Scientist: The target is a dirigent protein from Magnoliopsida: MIADDHLTETPDPTSKLLGKAQGLYSSISQSDITFLMALNFVFTEGKYNGSTISIFGKNSVLSKVREIPVVGGTGMFRFARGYALAKTYVSNATTLNAIVEYDVHVLHY

The starting minibinder is: SRLRIYRRLEGPAALVVKTPDGLSLLLALDVPDPDDPDGGYKGVQWEVPYDPSMTDADIRAILRREYLAAEEEERRRAQ

Predicted complex (target, then binder):
Amino acid sequence: MIADDHLTETPDPTSKLLGKAQGLYSSISQSDITFLMALNFVFTEGKYNGSTISIFGKNSVLSKVREIPVVGGTGMFRFARGYALAKTYVSNATTLNAIVEYDVHVLHY
Amino acid sequence: SRLRIYRRLEGPAALVVKTPDGLSLLLALDVPDPDDPDGGYKGVQWEVPYDPSMTDADIRAILRREYLAAEEEERRRAQ
């Protein structure tokens, strides 16, 4: 399944656009329902404009907080390593939309 | 460096998967967790039988039904 979502600075509906989260995910277990996720944080605005952070790994969607490795990046994030902690900030029963907070800890040259 | 960024998702995760029993629609949603003192969310997941003739409207109806059922189940479990 393809992901192509807006990234914003805050959860507020009028928040500043930072860029896009683009990638894919798939089911990786027939006994447990877990996702393999490859996601690029592509910055199109602000001081990181033109750079990317790439995360790749298991997304344990049943956990409140999910840890996904930072495996690299481009531009300002060249040689990036680290981790991203993902948690759902809010979900909506009517629209089925959600906002996921990523707390990204990144080391880069 | 530390960044806090917000990914704005349109709709839940839904995948068609092949199982030993045939095609299934795998759903993953976050619902309110009444046991979370911070008012947070927890993930729930389902498999439902998948019919290739389903439209997007059919799939969204199933997803909404499962979201509401999951929310009610978590509320009942927390009592």

Every structure and effect here comes from comparing predicted interfaces, and none is measured.

What does D30N do? Binder Asp30 hydrogen-bonds to target Thr88 and, through its backbone, to Ser91.

Colleague: Predicted binding is improved, so this variant becomes the incumbent. Asn30 keeps those bonds and also rests against target Ala98. A neutral amide may be easier to bury here than a charged carboxylate.

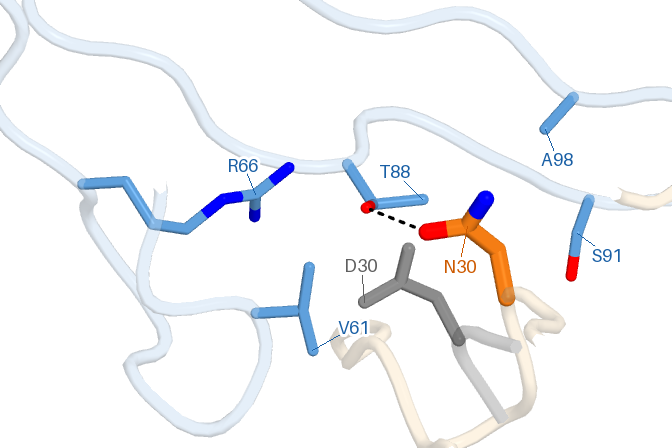
D30N near target Thr88, Ser91 and Ala98, with the old side chain gray, the new one orange and target residues blue. In every panel, a dashed line is a polar contact in that particular model; a bond that most other predictions lack is treated as absent in the text.

Scientist: And R8Q with N30F? Binder Arg8 hydrogen-bonds to target His6, Thr8 and Pro11, while Asn30 has the contacts you just described.

Colleague: The modelled interaction gets weaker, and both edits are dropped. Gln8 keeps those bonding partners, but Phe30, now against target Arg66 and Thr88, cannot hydrogen-bond to Thr88. That loss may matter, though the edits aren't separated.

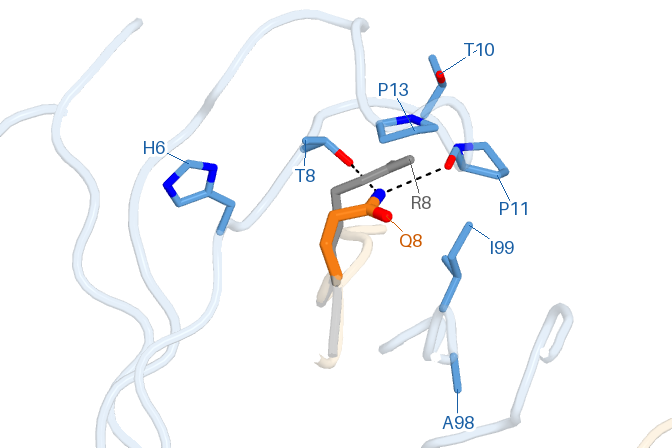
R8Q beside target His6, Thr8, Pro11 and Pro13.

Scientist: What about R8E with P12G? Arg8 also lies against target Ile99, and binder Pro12 touches target Leu96.

Colleague: The pair is predicted to strengthen binding and joins the incumbent. Glu8 keeps the backbone bond to target His6 and touches Pro13 and Ile99. Gly12 has no stable contact, but binder Gly11 trades its bond to target Asn97 for backbone pairing with Leu96. Removing proline may let the loop resettle, although either edit could be responsible.

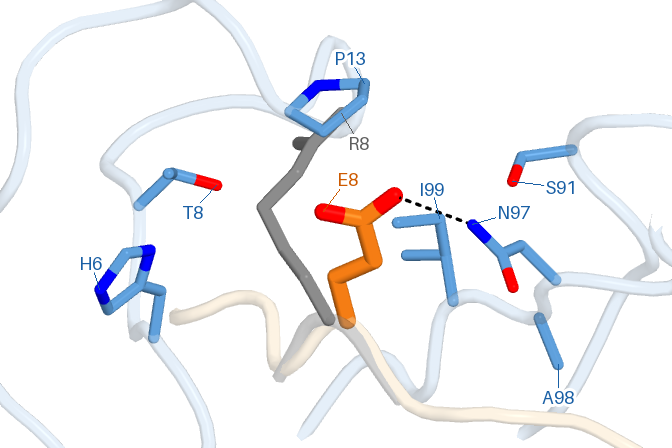
R8E with target His6, Thr8, Pro13 and Ile99.

Scientist: How do Y6F and Q45F fare? Binder Tyr6 lies along target Thr8 to Pro11 and Ile99, and hydrogen-bonds to Glu101. Binder Gln45 bonds to the backbone of target Ser31 and Ile33.

Colleague: Predicted binding is greatly reduced, so the incumbent stays. Phe6 keeps most of the packing but lacks the hydroxyl for Glu101. Phe45 sits against target Ile33, Phe35, Val61 and Leu62 without the hydrogen bonds. Either polar loss could be costly.

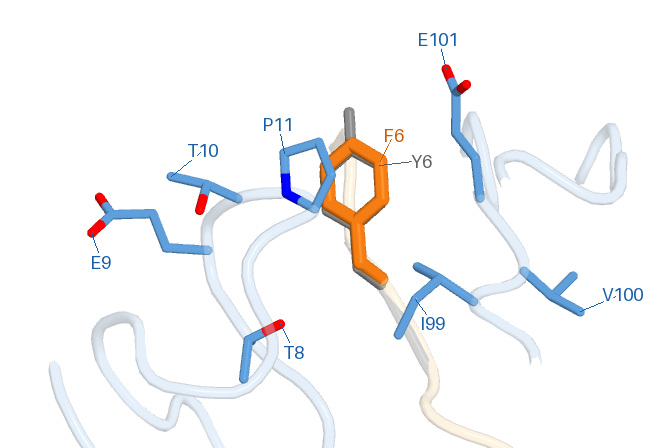
Y6F among target Glu9, Pro11, Ile99 and Glu101.

Scientist: Suppose Y6V comes with R64I. Tyr6 sits as before, and binder Arg64, in the helix, bonds to the backbone of target Thr94.

Colleague: That variant is far less likely to bind, by the model, and is discarded. It settles into no reliable arrangement, so there are no new contacts to interpret. Valine lacks tyrosine's ring and hydroxyl, and isoleucine cannot replace arginine's bond, but the blame can't be divided.

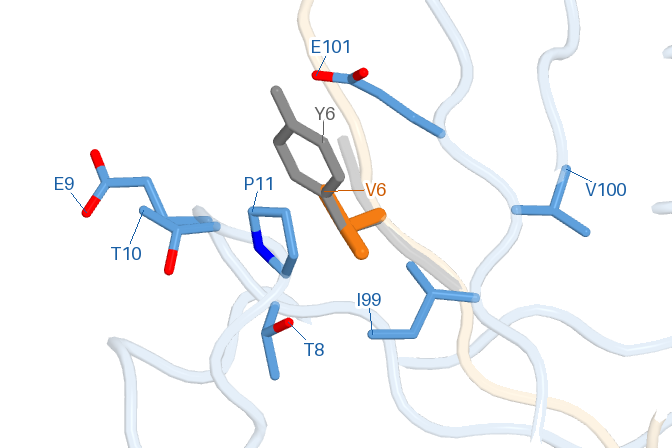
Y6V with target Thr8, Pro11, Ile99 and Glu101.

Scientist: What about Q45L alone? Besides bonding to the target's Ser31 and Ile33 backbone, Gln45 touches Asp32 and Leu62.

Colleague: It is predicted to impair binding severely and isn't kept. Leu45 contacts target Ile33, Val61 and Leu62 but, like phenylalanine, offers no side-chain hydrogen bond. This target loop apparently needs a polar partner for its backbone, and hydrophobic packing doesn't compensate.

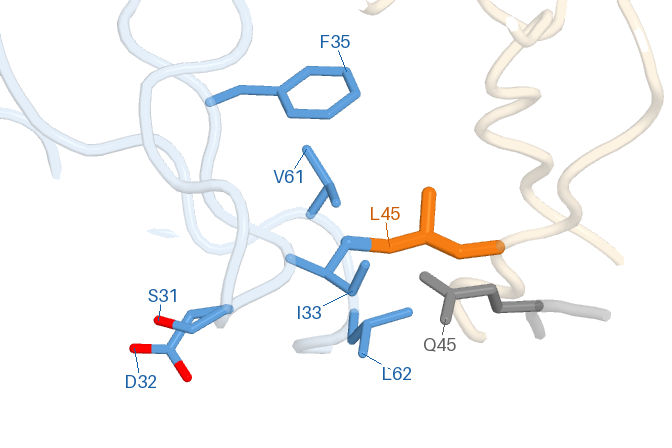
Q45L near target Ser31, Asp32, Ile33 and Leu62.

Scientist: And G11D? Binder Gly11, in a loop, pairs with target Leu96 backbone to backbone.

Colleague: The modelled interaction gets stronger, and Asp11 enters the incumbent. Its own contact is the same, but binder Arg64 and Tyr67 gain hydrogen bonds to target Ala93 and Ser91. The benefit may be indirect, with a less flexible loop helping the helix sit against the target.

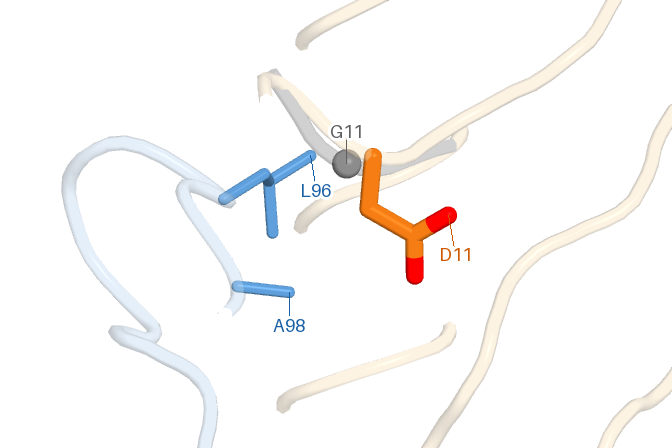
G11D beside target Leu96 and Ala98.

Scientist: What happens with E10K? Binder Glu10 only grazes target Leu96 and Asn97.

Colleague: Predicted binding is reduced, leaving the incumbent in place. Lys10 is just as peripheral. Elsewhere, binder Asn30 loses its bond to target Thr88, and binder Asp33 its salt bridge to target Lys64. The local contacts don't explain the result.

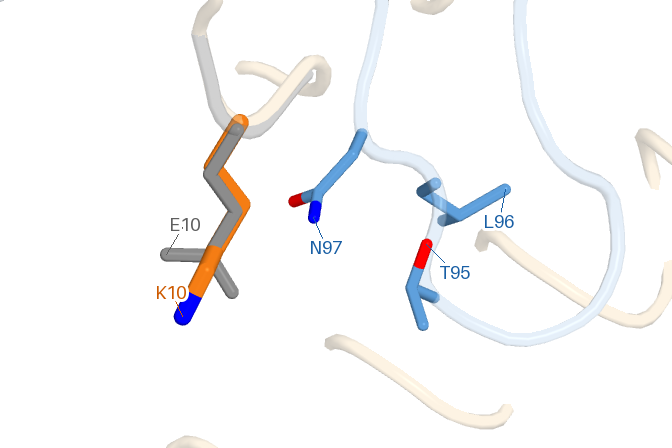
E10K near target Thr95, Leu96 and Asn97.

Scientist: Take L9Q, E10K and G43A together. Binder Leu9 pairs with target Ala98's backbone and touches Val100, Glu10 is marginal, and binder Gly43 brushes target Val61 and Leu62.

Colleague: This combination is predicted to weaken binding sharply, and it is set aside. Gln9 preserves leucine's contacts, Lys10 touches target Asn97, and Ala43 meets target Leu62. Binder Asp11 loses its pairing with target Leu96. E10K is unfavorable alone and probably contributes, but the larger drop can't be assigned.

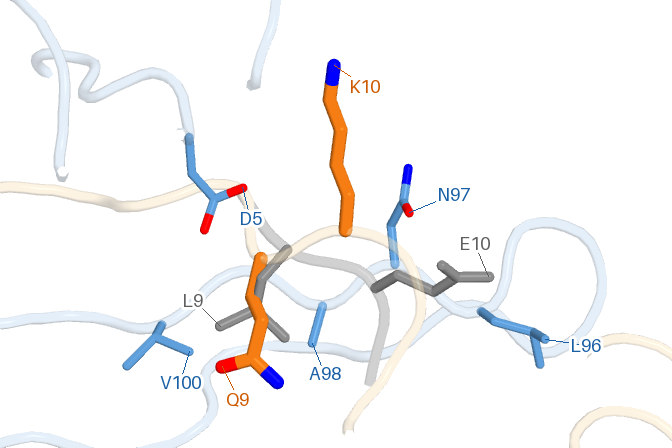
L9Q and E10K with target Leu96, Asn97, Ala98 and Val100.

Scientist: And L9Q with V16Y and L23K? Leu9 again meets target Ala98 and Val100, while binder Val16 and Leu23 have no consistent target contact.

Colleague: By the model, this variant is more likely to bind, and it becomes the incumbent. Gln9 holds the same contacts, Tyr16 skims target Met1 and Ile33, and Lys23 stays clear. Binder Ile5 gains target Leu18, and binder Glu10's backbone bonds to target Asp5. No single edit earns the credit, but glutamine is evidently tolerated at position 9.

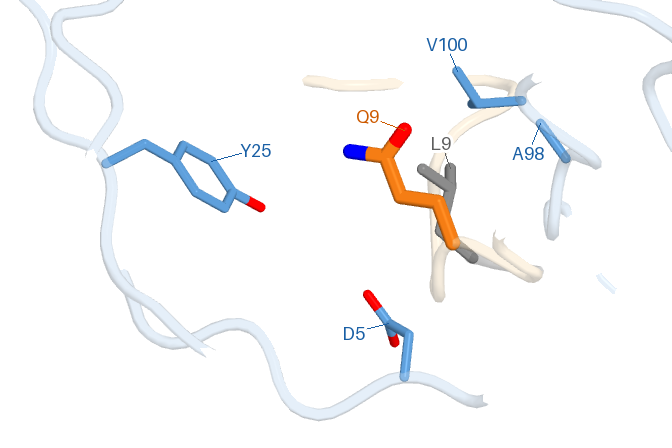
L9Q near target Asp5, Tyr25, Ala98 and Val100.

Scientist: What of I5L, E10M and A28N? Binder Ile5 nestles among target Leu7, Leu18, Phe41, Phe43 and Val104. Glu10 has that bond to target Asp5, and binder Ala28 touches target Ile33.

Colleague: The modelled interaction gets much weaker, so none is retained. Leu5 keeps the phenylalanines but loses the rest of that cluster. Met10 leaves Asp5 for target Asn97, and Asn28 presses against target Ile33, Val61 and Leu62. Burying an amide among those hydrophobic residues could be costly, as could replacing Glu10.

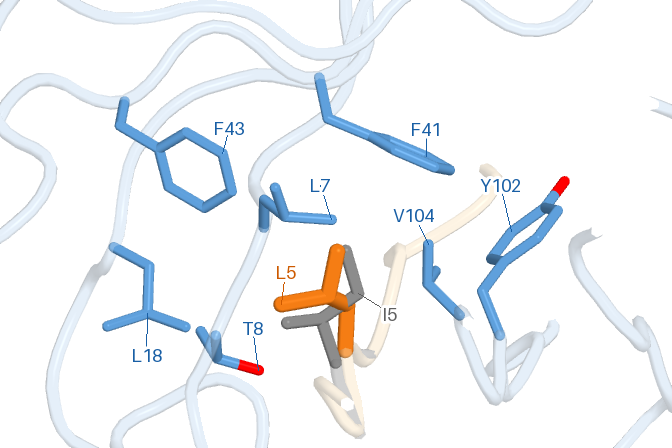
I5L among target Leu7, Leu18, Phe41, Phe43 and Val104.

Scientist: How about I5L with R7Q? Ile5 occupies that cluster. Binder Arg7 forms a salt bridge with target Asp5, bonds to Tyr102 and touches Ala21 and Leu39.

Colleague: Predicted binding is essentially unchanged, and the incumbent stands. Leu5 reaches all of the cluster except Leu18. Gln7 hydrogen-bonds to target Asp5, Tyr25 and Tyr102, which may make up for the salt bridge. I5L by itself therefore seems an unlikely cause of the previous drop.

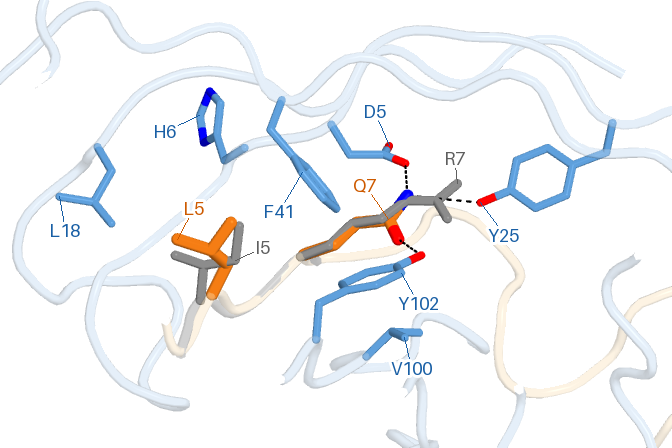
R7Q and I5L with target Asp5, Tyr25, Phe41 and Tyr102.

Scientist: And R4E? Binder Arg4 lies against target Glu101 and makes a salt bridge with Asp103.

Colleague: It makes little difference to predicted binding and isn't adopted. Glu4 loses the bridge and sits close to the like-charged Glu101. The contacts don't explain that tolerance, though solvent may screen the charges.

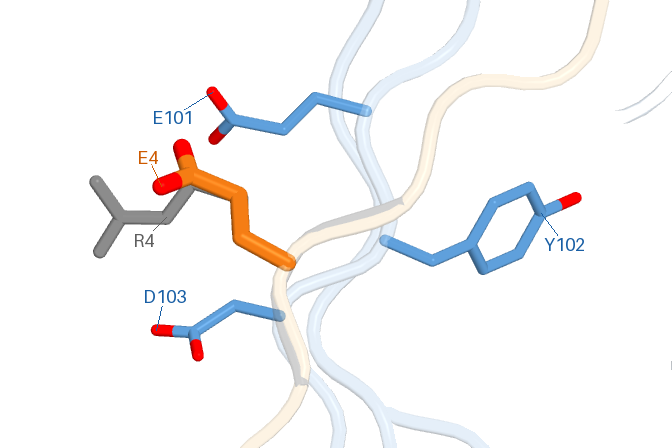
R4E beside target Glu101 and Asp103.

Scientist: What do Q9W and V17L do? Gln9 meets target Ala98 and Val100, and binder Val17 touches target Ser27, Ile33 and Phe35.

Colleague: The modelled interaction stays about as strong, so the incumbent remains. Trp9 keeps glutamine's contacts, hydrogen-bonds to target Tyr25 and reaches Val61. Of valine's partners, Leu17 retains only Ile33. Gains and losses may cancel, or neither may matter much.

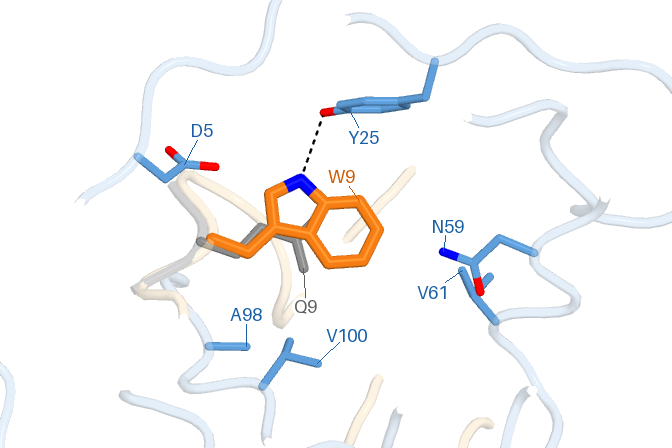
Q9W with target Tyr25, Val61, Ala98 and Val100.

Scientist: What about L15Q with V44I? Binder Leu15 rests on target Phe35 and Val61, and binder Val44 hardly reaches target Leu62.

Colleague: This variant is about as likely to bind, by the model, and isn't carried forward. Gln15 makes only glancing contact, and Ile44 stays marginal. Binder Asn30 and Tyr41 gain bonds to target Thr88 and Ser91, possibly offsetting the lost packing.

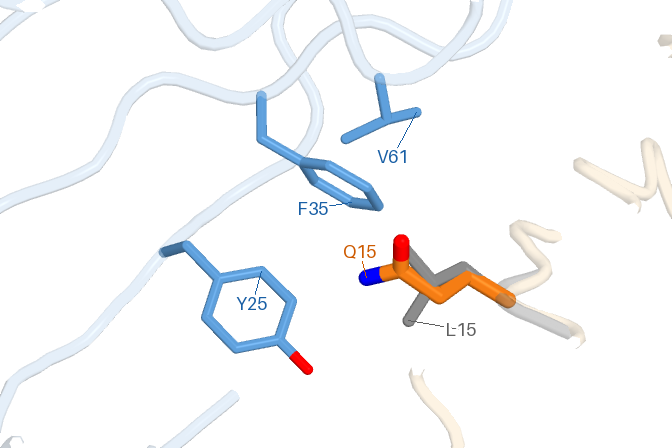
L15Q near target Tyr25, Phe35 and Val61.

Scientist: And I5L with R64Y? Ile5 sits in its hydrophobic cluster, while Arg64 bonds to target Thr94 and touches Leu96.

Colleague: Predicted binding barely moves, and the incumbent holds. Leu5 keeps target Leu7, Phe41 and Phe43. Tyr64 still touches Leu96 but gives up the Thr94 bond. That bond looks dispensable, which casts some suspicion on Y6V in the variant with R64I.

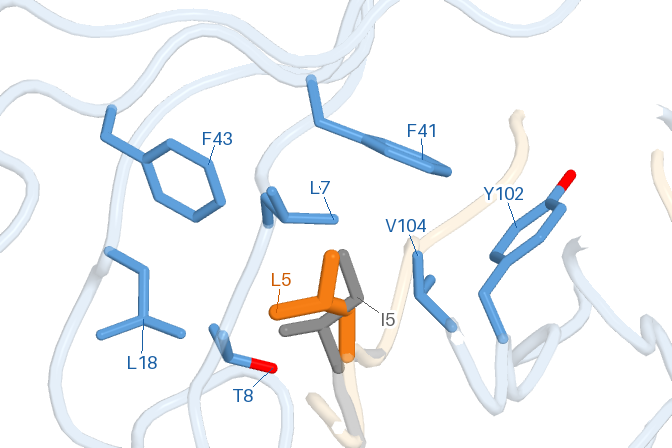
I5L with target Leu7, Phe41, Phe43 and Val104.

Scientist: Which design is best overall?

Colleague: The incumbent carrying R8E, L9Q, G11D, P12G, V16Y, L23K and D30N. Its predicted binding is greatly improved over the start, and its interface is modelled with confidence. Its sequence is: SRLRIYREQEDGAALYVKTPDGKSLLLALNVPDPDDPDGGYKGVQWEVPYDPSMTDADIRAILRREYLAAEEEERRRAQ

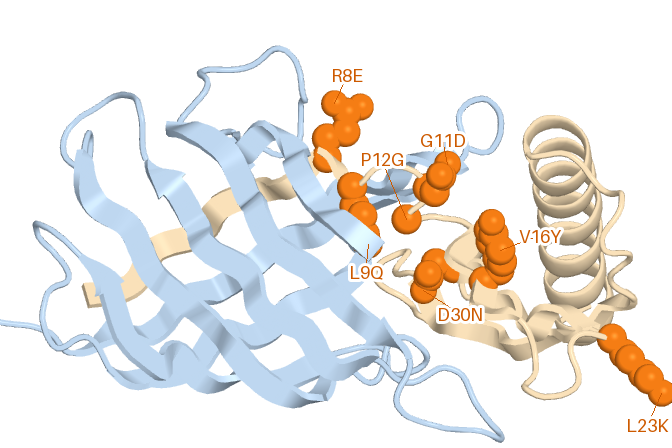
The whole final complex, with the target pale blue, the binder pale orange and side chains that differ from the start as orange spheres.

Scientist: So what does this target want from a binder?

Colleague: The predictions favor a first binder strand that pairs through its backbone with target Ala98 to Val106 on one side, and His6 and Thr8 on the other. Binder Leu3 and Ile5 supply hydrophobic side chains to the patch around target Phe43, and leucine can serve at position 5. Tyr6 is worth keeping for its ring and its bond to target Glu101, though it is never edited alone. Position 7 seems to suit a hydrogen-bond donor facing target Asp5 and Tyr102, while the charge at position 4 matters little.

Away from that strand, the clearest preference is binder Gln45, bonding to the backbone of target Ser31 and Ile33. The predictions also favor asparagine at 30, aspartate at 11, and glutamate at 8 together with glycine at 12. They argue against hydrophobic replacements at 45 and lysine at 10 and, less certainly, against phenylalanine at 30, asparagine at 28 and a small side chain at 6.